The starting design was a 78-residue helical minibinder, and its target was a calcium-binding protein, possibly a single domain of a larger chain. At the outset the binder had no dependable position on that target in the modelled complex, so none of its side chains could be assigned a partner. All structures and binding effects described here came from computation, not from experiment.

Target sequence: MKSIIAPREKKRYEQIIEEATMDCHDEDEQISGWACLLDDWIHTPCNCTIGKEMAVLEKVDTDDTGNAIIGVIKLNKTKLRVLIQDIVLDNPEAMTYINAYRYWCKNGS

Starting binder sequence: SEEEEYEKEWEKVKPDFEKYVKDILELTKGKDPEVLKELKEIIKLFEEPKNAAKAPREAMLLYFKTKRKLRKEGKLPQ

Backbone model:
């Protein structure tokens, strides 16, 4: 079941998706394209929220298999690797790109 | 042996790695010092069998990072 969003928001996400996955031939390349785009728009280190907890996002990376994008966060002096789609940022521009990534993950290519 | 299994995995990933290295060099025409510096670090990873499995993904990431950089600079032929 696909999420329903406003038409203007959907058009914005589709434009971001096209930018992220341009010239990609398979899912591995698509994840790499997304990681590069997110790295451009998320200026680490920065404050973030995971669930109800405040943390510092130190790095955007891919997981060891290349199938997911992760954030390396520091929470209470501990480093954790969490999915980037589970991170909330204060910067609304950067958050728009994470939301576009969330949309892409839920709705396929 | 463990060493033979490691070498087999290395040989399996080598073509993908070499493809991205070639593509990065073609994309920059060998003339972008910042990209070449990053590429050299990735080649060092490939030259160490224990770390070599990481190199193809690092090269893939560098390729897309470089395309984004050059596109922003107006240097990418489209």
């Amino acid at each position: 079941m696909k999420s329903i969003i406003a038409p203007r928001e959907k058009k914005r996400y589709e434009q971001i998706i096209e930018e992220a996955t341009m010239d990609c031939h398979d899912e591995d390349e698509q994840i790499s394209g997304w990681a590069c785009l997110l790295d451009d728009w998320i200026h680490t280190p920065c404050n973030c929220t995971i669930g109800k907890e405040m943390a510092v996002l130190e790095k955007v990376d891919t997981d060891d298999t290349g199938n997911a994008i992760i954030g390396v966060i520091k929470l209470n002096k501990t480093k954790l690797r969490v999915l980037i789609q589970d991170i909330v940022l204060d910067n609304p521009e950067a958050m728009t790109y994470i939301n576009a990534y969330r949309y892409w993950c839920k709705n396929g290519s | 042996s463990e060493e033979e299994e490691y070498e087999k995995e290395w040989e399996k990933v080598k073509p993908d790695f070499e493809k991205y290295v070639k593509d990065i060099l073609e994309l920059t025409k060998g003339k972008d010092p910042e990209v070449l510096k990053e590429l050299k670090e990735i080649i060092k990873l490939f030259e160490e069998p224990k770390n070599a499995a990481k190199a193809p993904r690092e090269a893939m990431l560098l390729y897309f990072k470089t395309k984004r950089k050059l596109r922003k600079e107006g240097k990418l032929p489209q």

Each candidate was made from the best design so far and compared with it. Swaps always refer to the binder, and target residues are identified as such.

## Candidate 1: L61M

L61M replaced a branched leucine in the binder's third helix with a longer, more flexible methionine. What L61 touched was unknown. Predicted binding was weaker, and the swap was dropped. The binder still lacked a reliable placement, so contacts could not explain why one hydrophobic side chain did worse than another.

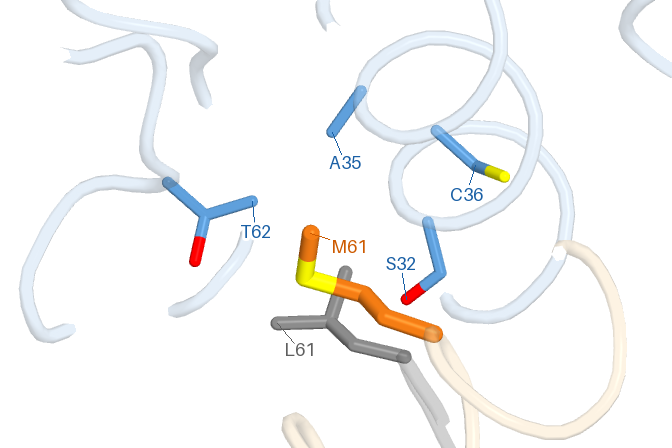
The L61M swap, with the old side chain in gray, the new one in orange, and target residues S32, A35, C36 and T62 in blue. Dashes in these pictures mark polar contacts in a single prediction; the text counts only contacts that most of the models share.

## Candidate 2: M60L+L61F+F64H

Three hydrophobic residues of helix 3, none with known partners, changed together in M60L+L61F+F64H. The result was weaker predicted binding. The swaps added aromatic bulk at position 61 and put a smaller, more polar ring at 64, but with the complex still uncertain, none could be singled out as the cause.

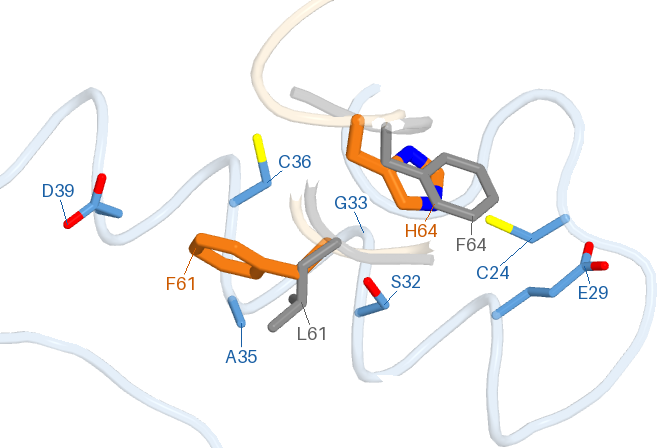
F64H and L61F, with target residues including E29, S32, A35 and C36.

## Candidate 3: R57Q+F64R+R71M

R57Q+F64R+R71M redistributed charge along helix 3, removing two arginines and introducing another in place of a phenylalanine. The old residues had no established contacts. This candidate was predicted to bind more weakly than the start, and it found no definite seat on the target. Losing an aromatic ring or some positive charge may have mattered, but the effects could not be separated.

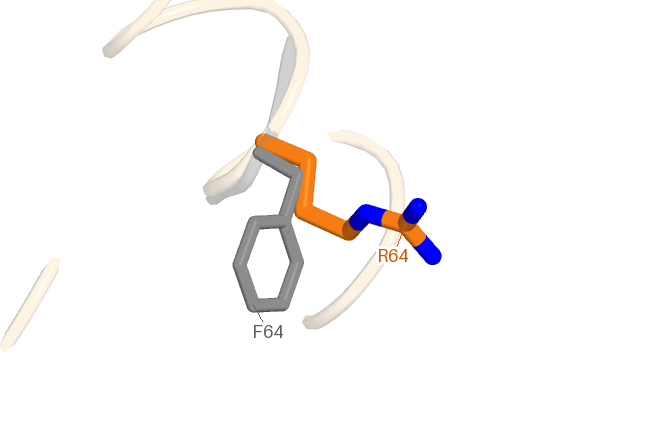
F64R, with the old binder laid onto the new pose and no target residue near enough to draw.

## Candidate 4: R71V

In R71V, a long, positive side chain on helix 3, its partners unknown, gave way to a short hydrophobic one. Predicted binding weakened, and the placement remained unclear. Valine branches close to the backbone and suits helices less well than arginine, so either a less stable helix or the lost charge could have been responsible.

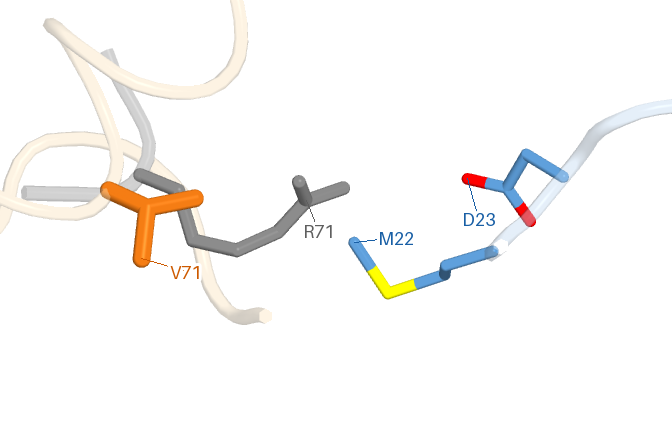
R71V beside target residues M22 and D23.

## Candidate 5: M60L+F64H+K72R

M60L+F64H+K72R combined two of the earlier helix 3 swaps with a charge-preserving exchange of lysine for arginine. No contacts could be given for the original residues. Binding was predicted to be weaker, again without a trustworthy arrangement of the two chains. The overlap with candidate 2 cast suspicion on M60L and F64H, although neither was tested alone.

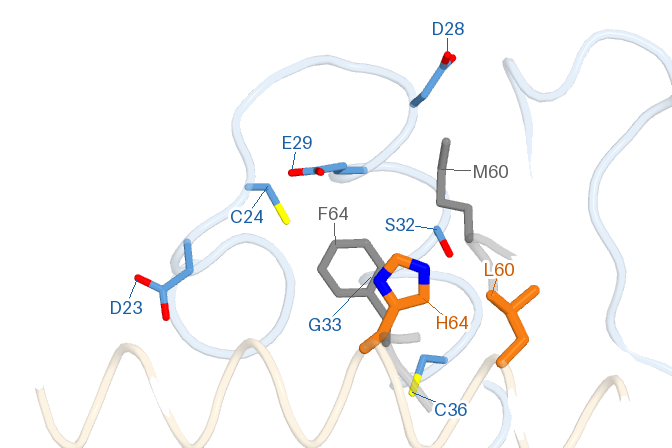
F64H and M60L, with target residues including C24, D28, E29 and S32.

## Candidate 6: Y20R+L61I+R71E

Y20R+L61I+R71E replaced a tyrosine in helix 1 with arginine, moved the side-chain branch at position 61 and reversed the charge at 71. The old residues' partners were undetermined. Predicted binding came out weaker, leaving the starting design in place. As in candidates 3 and 4, removing R71 accompanied a loss, but the modelled complex was too uncertain to show why.

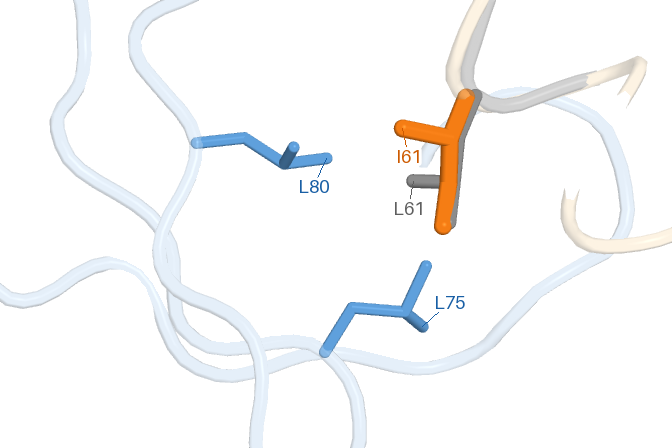
L61I near target residues L75 and L80, with the old binder laid onto the new pose.

## Candidate 7: K67R

K67R exchanged one positive side chain for another at a helix 3 position with no assigned contact. Predicted binding was essentially unchanged, and lysine was retained. Arginine offers more hydrogen-bond donors, but they brought no evident benefit and did not settle the binder onto the target.

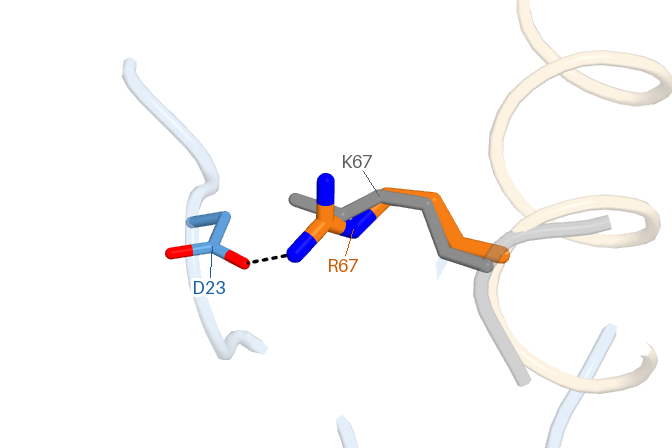
K67R beside target residue D23.

## Candidate 8: E7K

E7K turned a negative side chain in helix 1 into a positive one. Nothing was known of what E7 touched. Predicted binding became stronger, and this candidate became the best design so far.

The binder now had a credible placement, although K7 itself made no lasting contact with the target. Helix 3 lay against a surface rich in aspartate and glutamate, and Y20 reached the same surface from helix 1. Direct contacts did not explain the gain. One plausible reading was that the charge reversal improved long-range attraction to this acidic patch.

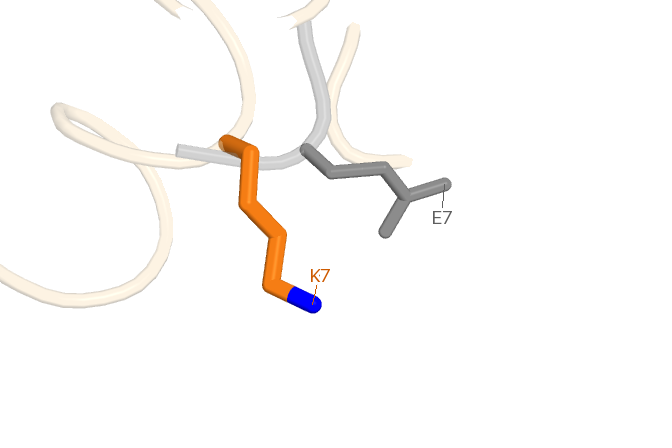
E7K, with no target residue close enough to be drawn.

## Candidate 9: M60R

M60R put arginine in place of a helix 3 methionine that had rested against the target's D28, E29 and S32. The swap strengthened predicted binding and was carried forward with E7K.

R60 kept the same neighbours and added hydrogen bonds to the target's S32 and the backbone of its D28. Arginine has a long hydrocarbon stem that can pack much as methionine does, but it ends in a positive, hydrogen-bonding group. That combination probably suited a site formed by two acids and a serine.

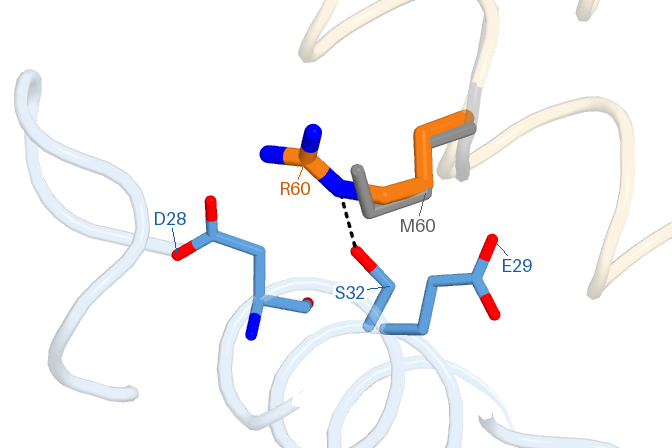
M60R among target residues D28, E29 and S32.

## Candidate 10: Y20K+R60Y+F64Q

Y20K+R60Y+F64Q altered three residues gathered around the target's E29. Y20 had hydrogen-bonded to it, R60 had made the contacts just described, and F64 had lain across target residues C24, E29, S32, G33 and C36. Predicted binding was far weaker, and the candidate was discarded.

The binder no longer held a dependable position. Glycine, as at the target's G33, leaves room on a helix surface for a flat ring, and glutamine may have filled that space poorly. However, the other two swaps removed hydrogen-bonded side chains at the same time, so the loss belonged to the set.

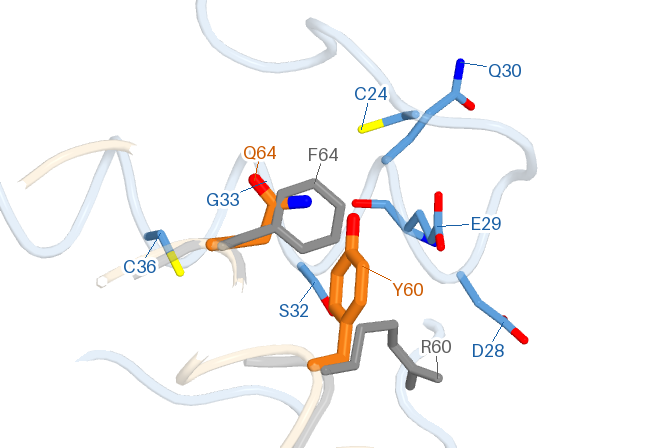
R60Y and F64Q, with the variant laid onto the earlier design's pose near target residues including D28, E29, S32 and G33.

## Candidate 11: R57M+K65R+K72Q

R57M+K65R+K72Q changed three positive residues of helix 3. R57 had hydrogen-bonded to the backbone of the target's D63 and leaned on its D64. K65 had only grazed target C36, while K72 had formed a salt bridge with target D40. The candidate was expected to bind much more weakly.

M57 lay against the target's G66 instead, R65 still only brushed target C36, and Q72 made a hydrogen bond to target D40 in place of the salt bridge. Removing two positive charges beside acidic residues was the likely cost, though the share of each swap was unknown.

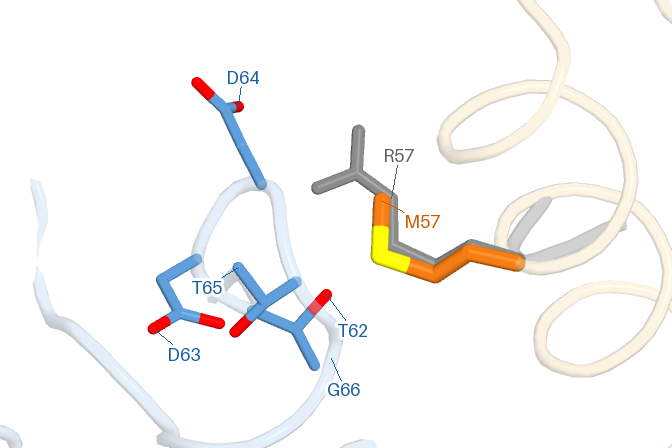
R57M beside target residues T62 through G66.

## Candidate 12: L61Y+F64I+R71Y

L61Y+F64I+R71Y removed the ring at position 64 and introduced rings on either side of it. L61 had touched the target's S32, F64 had covered the patch around target G33, and R71 had formed a salt bridge with target D23. Predicted binding weakened sharply.

Y61 met the target's A35 and C36, I64 reached only its E29, and Y71 had no consistent partner. Unchanged residues shifted too. R60 lost its packing against target S32, and the binder's R68 lost both a salt bridge with target E19 and contact with target C36. New hydrogen bonds from R57 and R68 to the target backbone, at D64 and A20 respectively, did not compensate, nor did K65 settling against target C36. The altered shape seemed to disturb the fit along the helix.

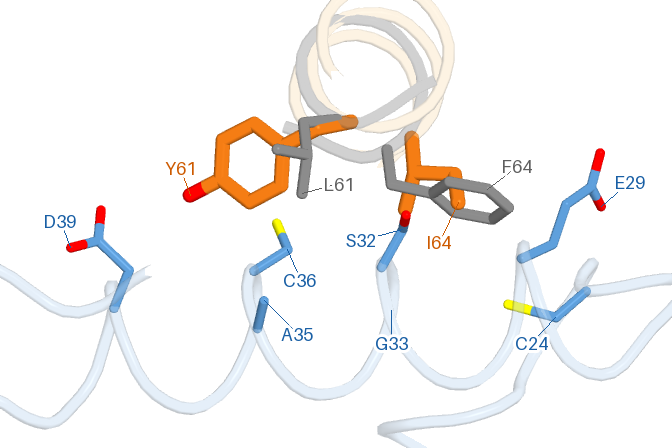
F64I and L61Y, with target residues including E29, G33, A35 and C36.

## Candidate 13: K72E

K72E reversed the charge of the lysine that had paired with the target's D40. Weaker predicted binding followed, and K72 stayed. E72 made no persistent contact, presumably because an attraction had become a repulsion between two acids. As a lone swap, it gave more direct support than candidate 11 for keeping a positive charge here.

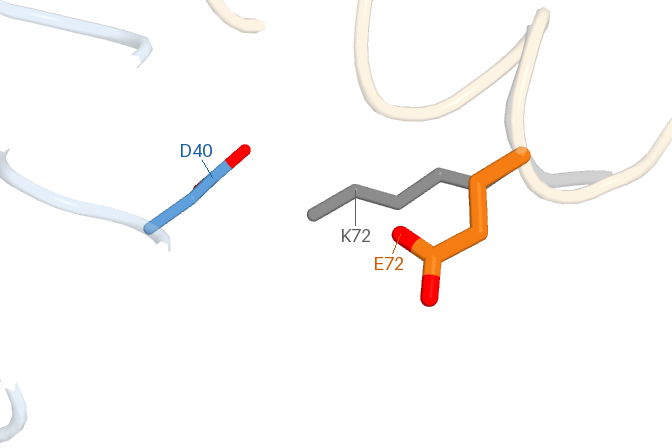
K72E beside target residue D40.

## Candidate 14: E2L

E2L replaced a glutamate at the start of helix 1, which had no regular contact with the target, with leucine. Predicted binding stayed about the same, so the swap was not adopted. L2 did not engage the target either. Evidently, removing a negative charge did not help everywhere on the binder.

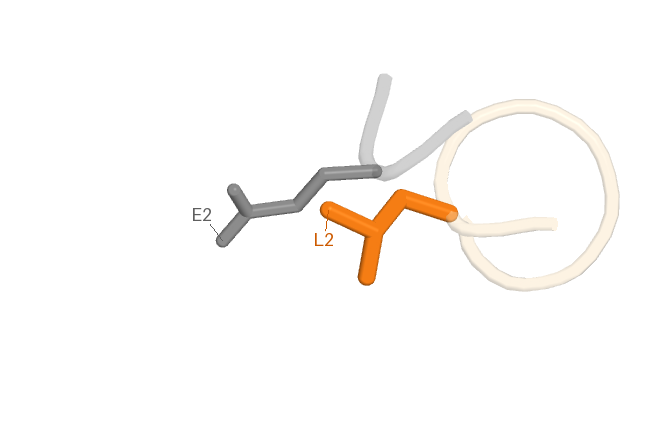
E2L, with the old binder laid onto the new pose and no target residue within drawing range.

## Candidate 15: K67L

K67L substituted leucine for a helix 3 lysine that had formed a salt bridge with the target's D23. There was little change in predicted binding, and the best design so far stood.

L67 rested against target D23, and R57 gained a hydrogen bond to the backbone of target D64. These contacts may have offset the loss. The bridge may also have been dispensable because R71 paired with the same aspartate.

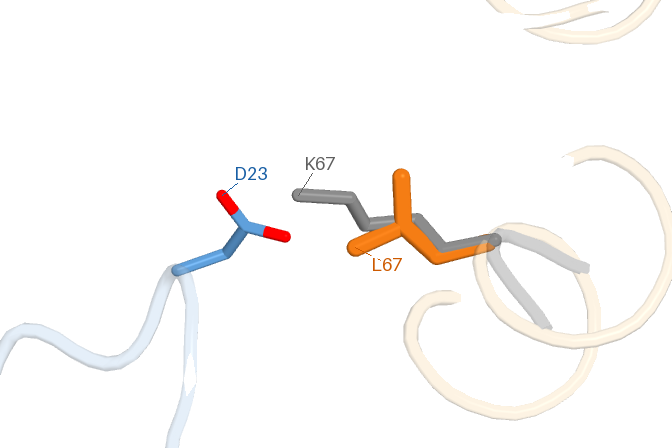
K67L beside target residue D23.

## Candidate 16: K54E

K54E reversed a charge early in helix 3, where the lysine had made no sustained contact with the target. Predicted binding was much weaker, and the swap was rejected.

The binder lost its defined placement, an effect that no direct contact explained. The charge change was the opposite of E7K, so repulsion from the acidic site was a reasonable inference, although a disturbance of the binder's own fold was also possible.

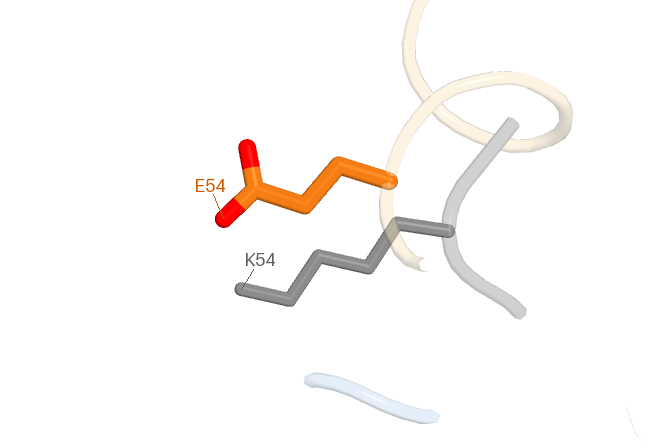
K54E, with no target residue near enough to be shown.

## Candidate 17: E2L+P56L+K67L

E2L+P56L+K67L introduced three leucines. Neither E2 nor P56, early in helix 3, had held a contact with the target, whereas K67 had bridged to target D23. Together the swaps gave stronger predicted binding, and all three were kept.

L2 and L56 had no steady partners, L67 only skimmed target D23, and R60 lost its hydrogen bond to the backbone of target D28. The contacts therefore did not account for the gain. Because E2L and K67L had each made little difference alone, P56L or an effect of the combination was the likely source. Replacing proline restores a backbone hydrogen-bond donor and might have adjusted the start of the helix, but P56L was never tested separately.

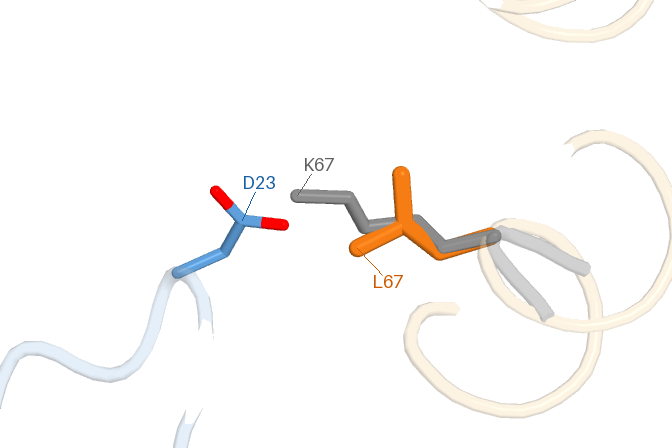
The K67L swap of this candidate, with target residue D23.

## The best design and what the target wants

Candidate 17 was the best design overall. It carried E2L+E7K+P56L+M60R+K67L relative to the start, had far stronger predicted binding, and formed a well-defined interface in the model.

Final binder sequence: SLEEEYKKEWEKVKPDFEKYVKDILELTKGKDPEVLKELKEIIKLFEEPKNAAKALREARLLYFKTLRKLRKEGKLPQ

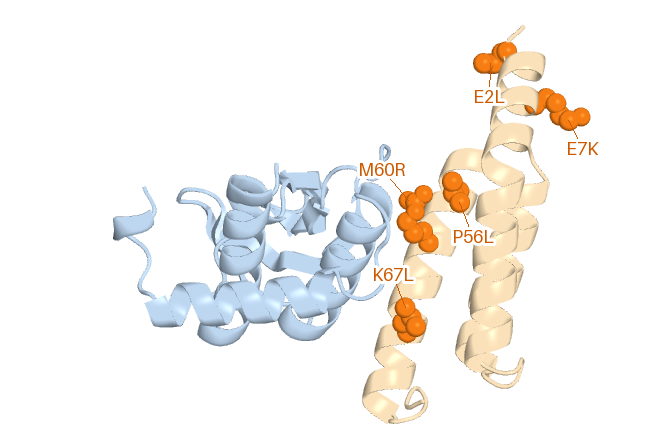
The whole final complex, with the target in pale blue, the binder in pale orange and the side chains that differ from the start as orange spheres.

The predictions favored a helix with a small hydrophobic centre surrounded by long, positive side chains. At the centre, F64 covered the target's C24, E29, S32 and G33, while L61 touched its S32. Every candidate that changed either had weaker predicted binding, although F64 was never swapped alone. Beside them, arginine was preferred to methionine at position 60, against target D28, E29 and S32, and Y20 supplied packing and a hydrogen bond to target E29.

Around that centre, positive residues met the target's acids. R57 lay against target D64, R71 paired with target D23, and K72 paired with target D40. R68, which was never varied, bridged to the target's E19 and D40 while resting on its C36 and L37. Position 67 was more forgiving and did not need its salt bridge.

The predictions argued against reshaping the hydrophobic centre, removing R71, or placing acids at positions 54 and 72. They also favored lysine over glutamate at positions 7 and 54, where neither lysine held a contact, suggesting that a binder for this acidic surface benefits from well-placed positive charge beyond the interface as well as within it.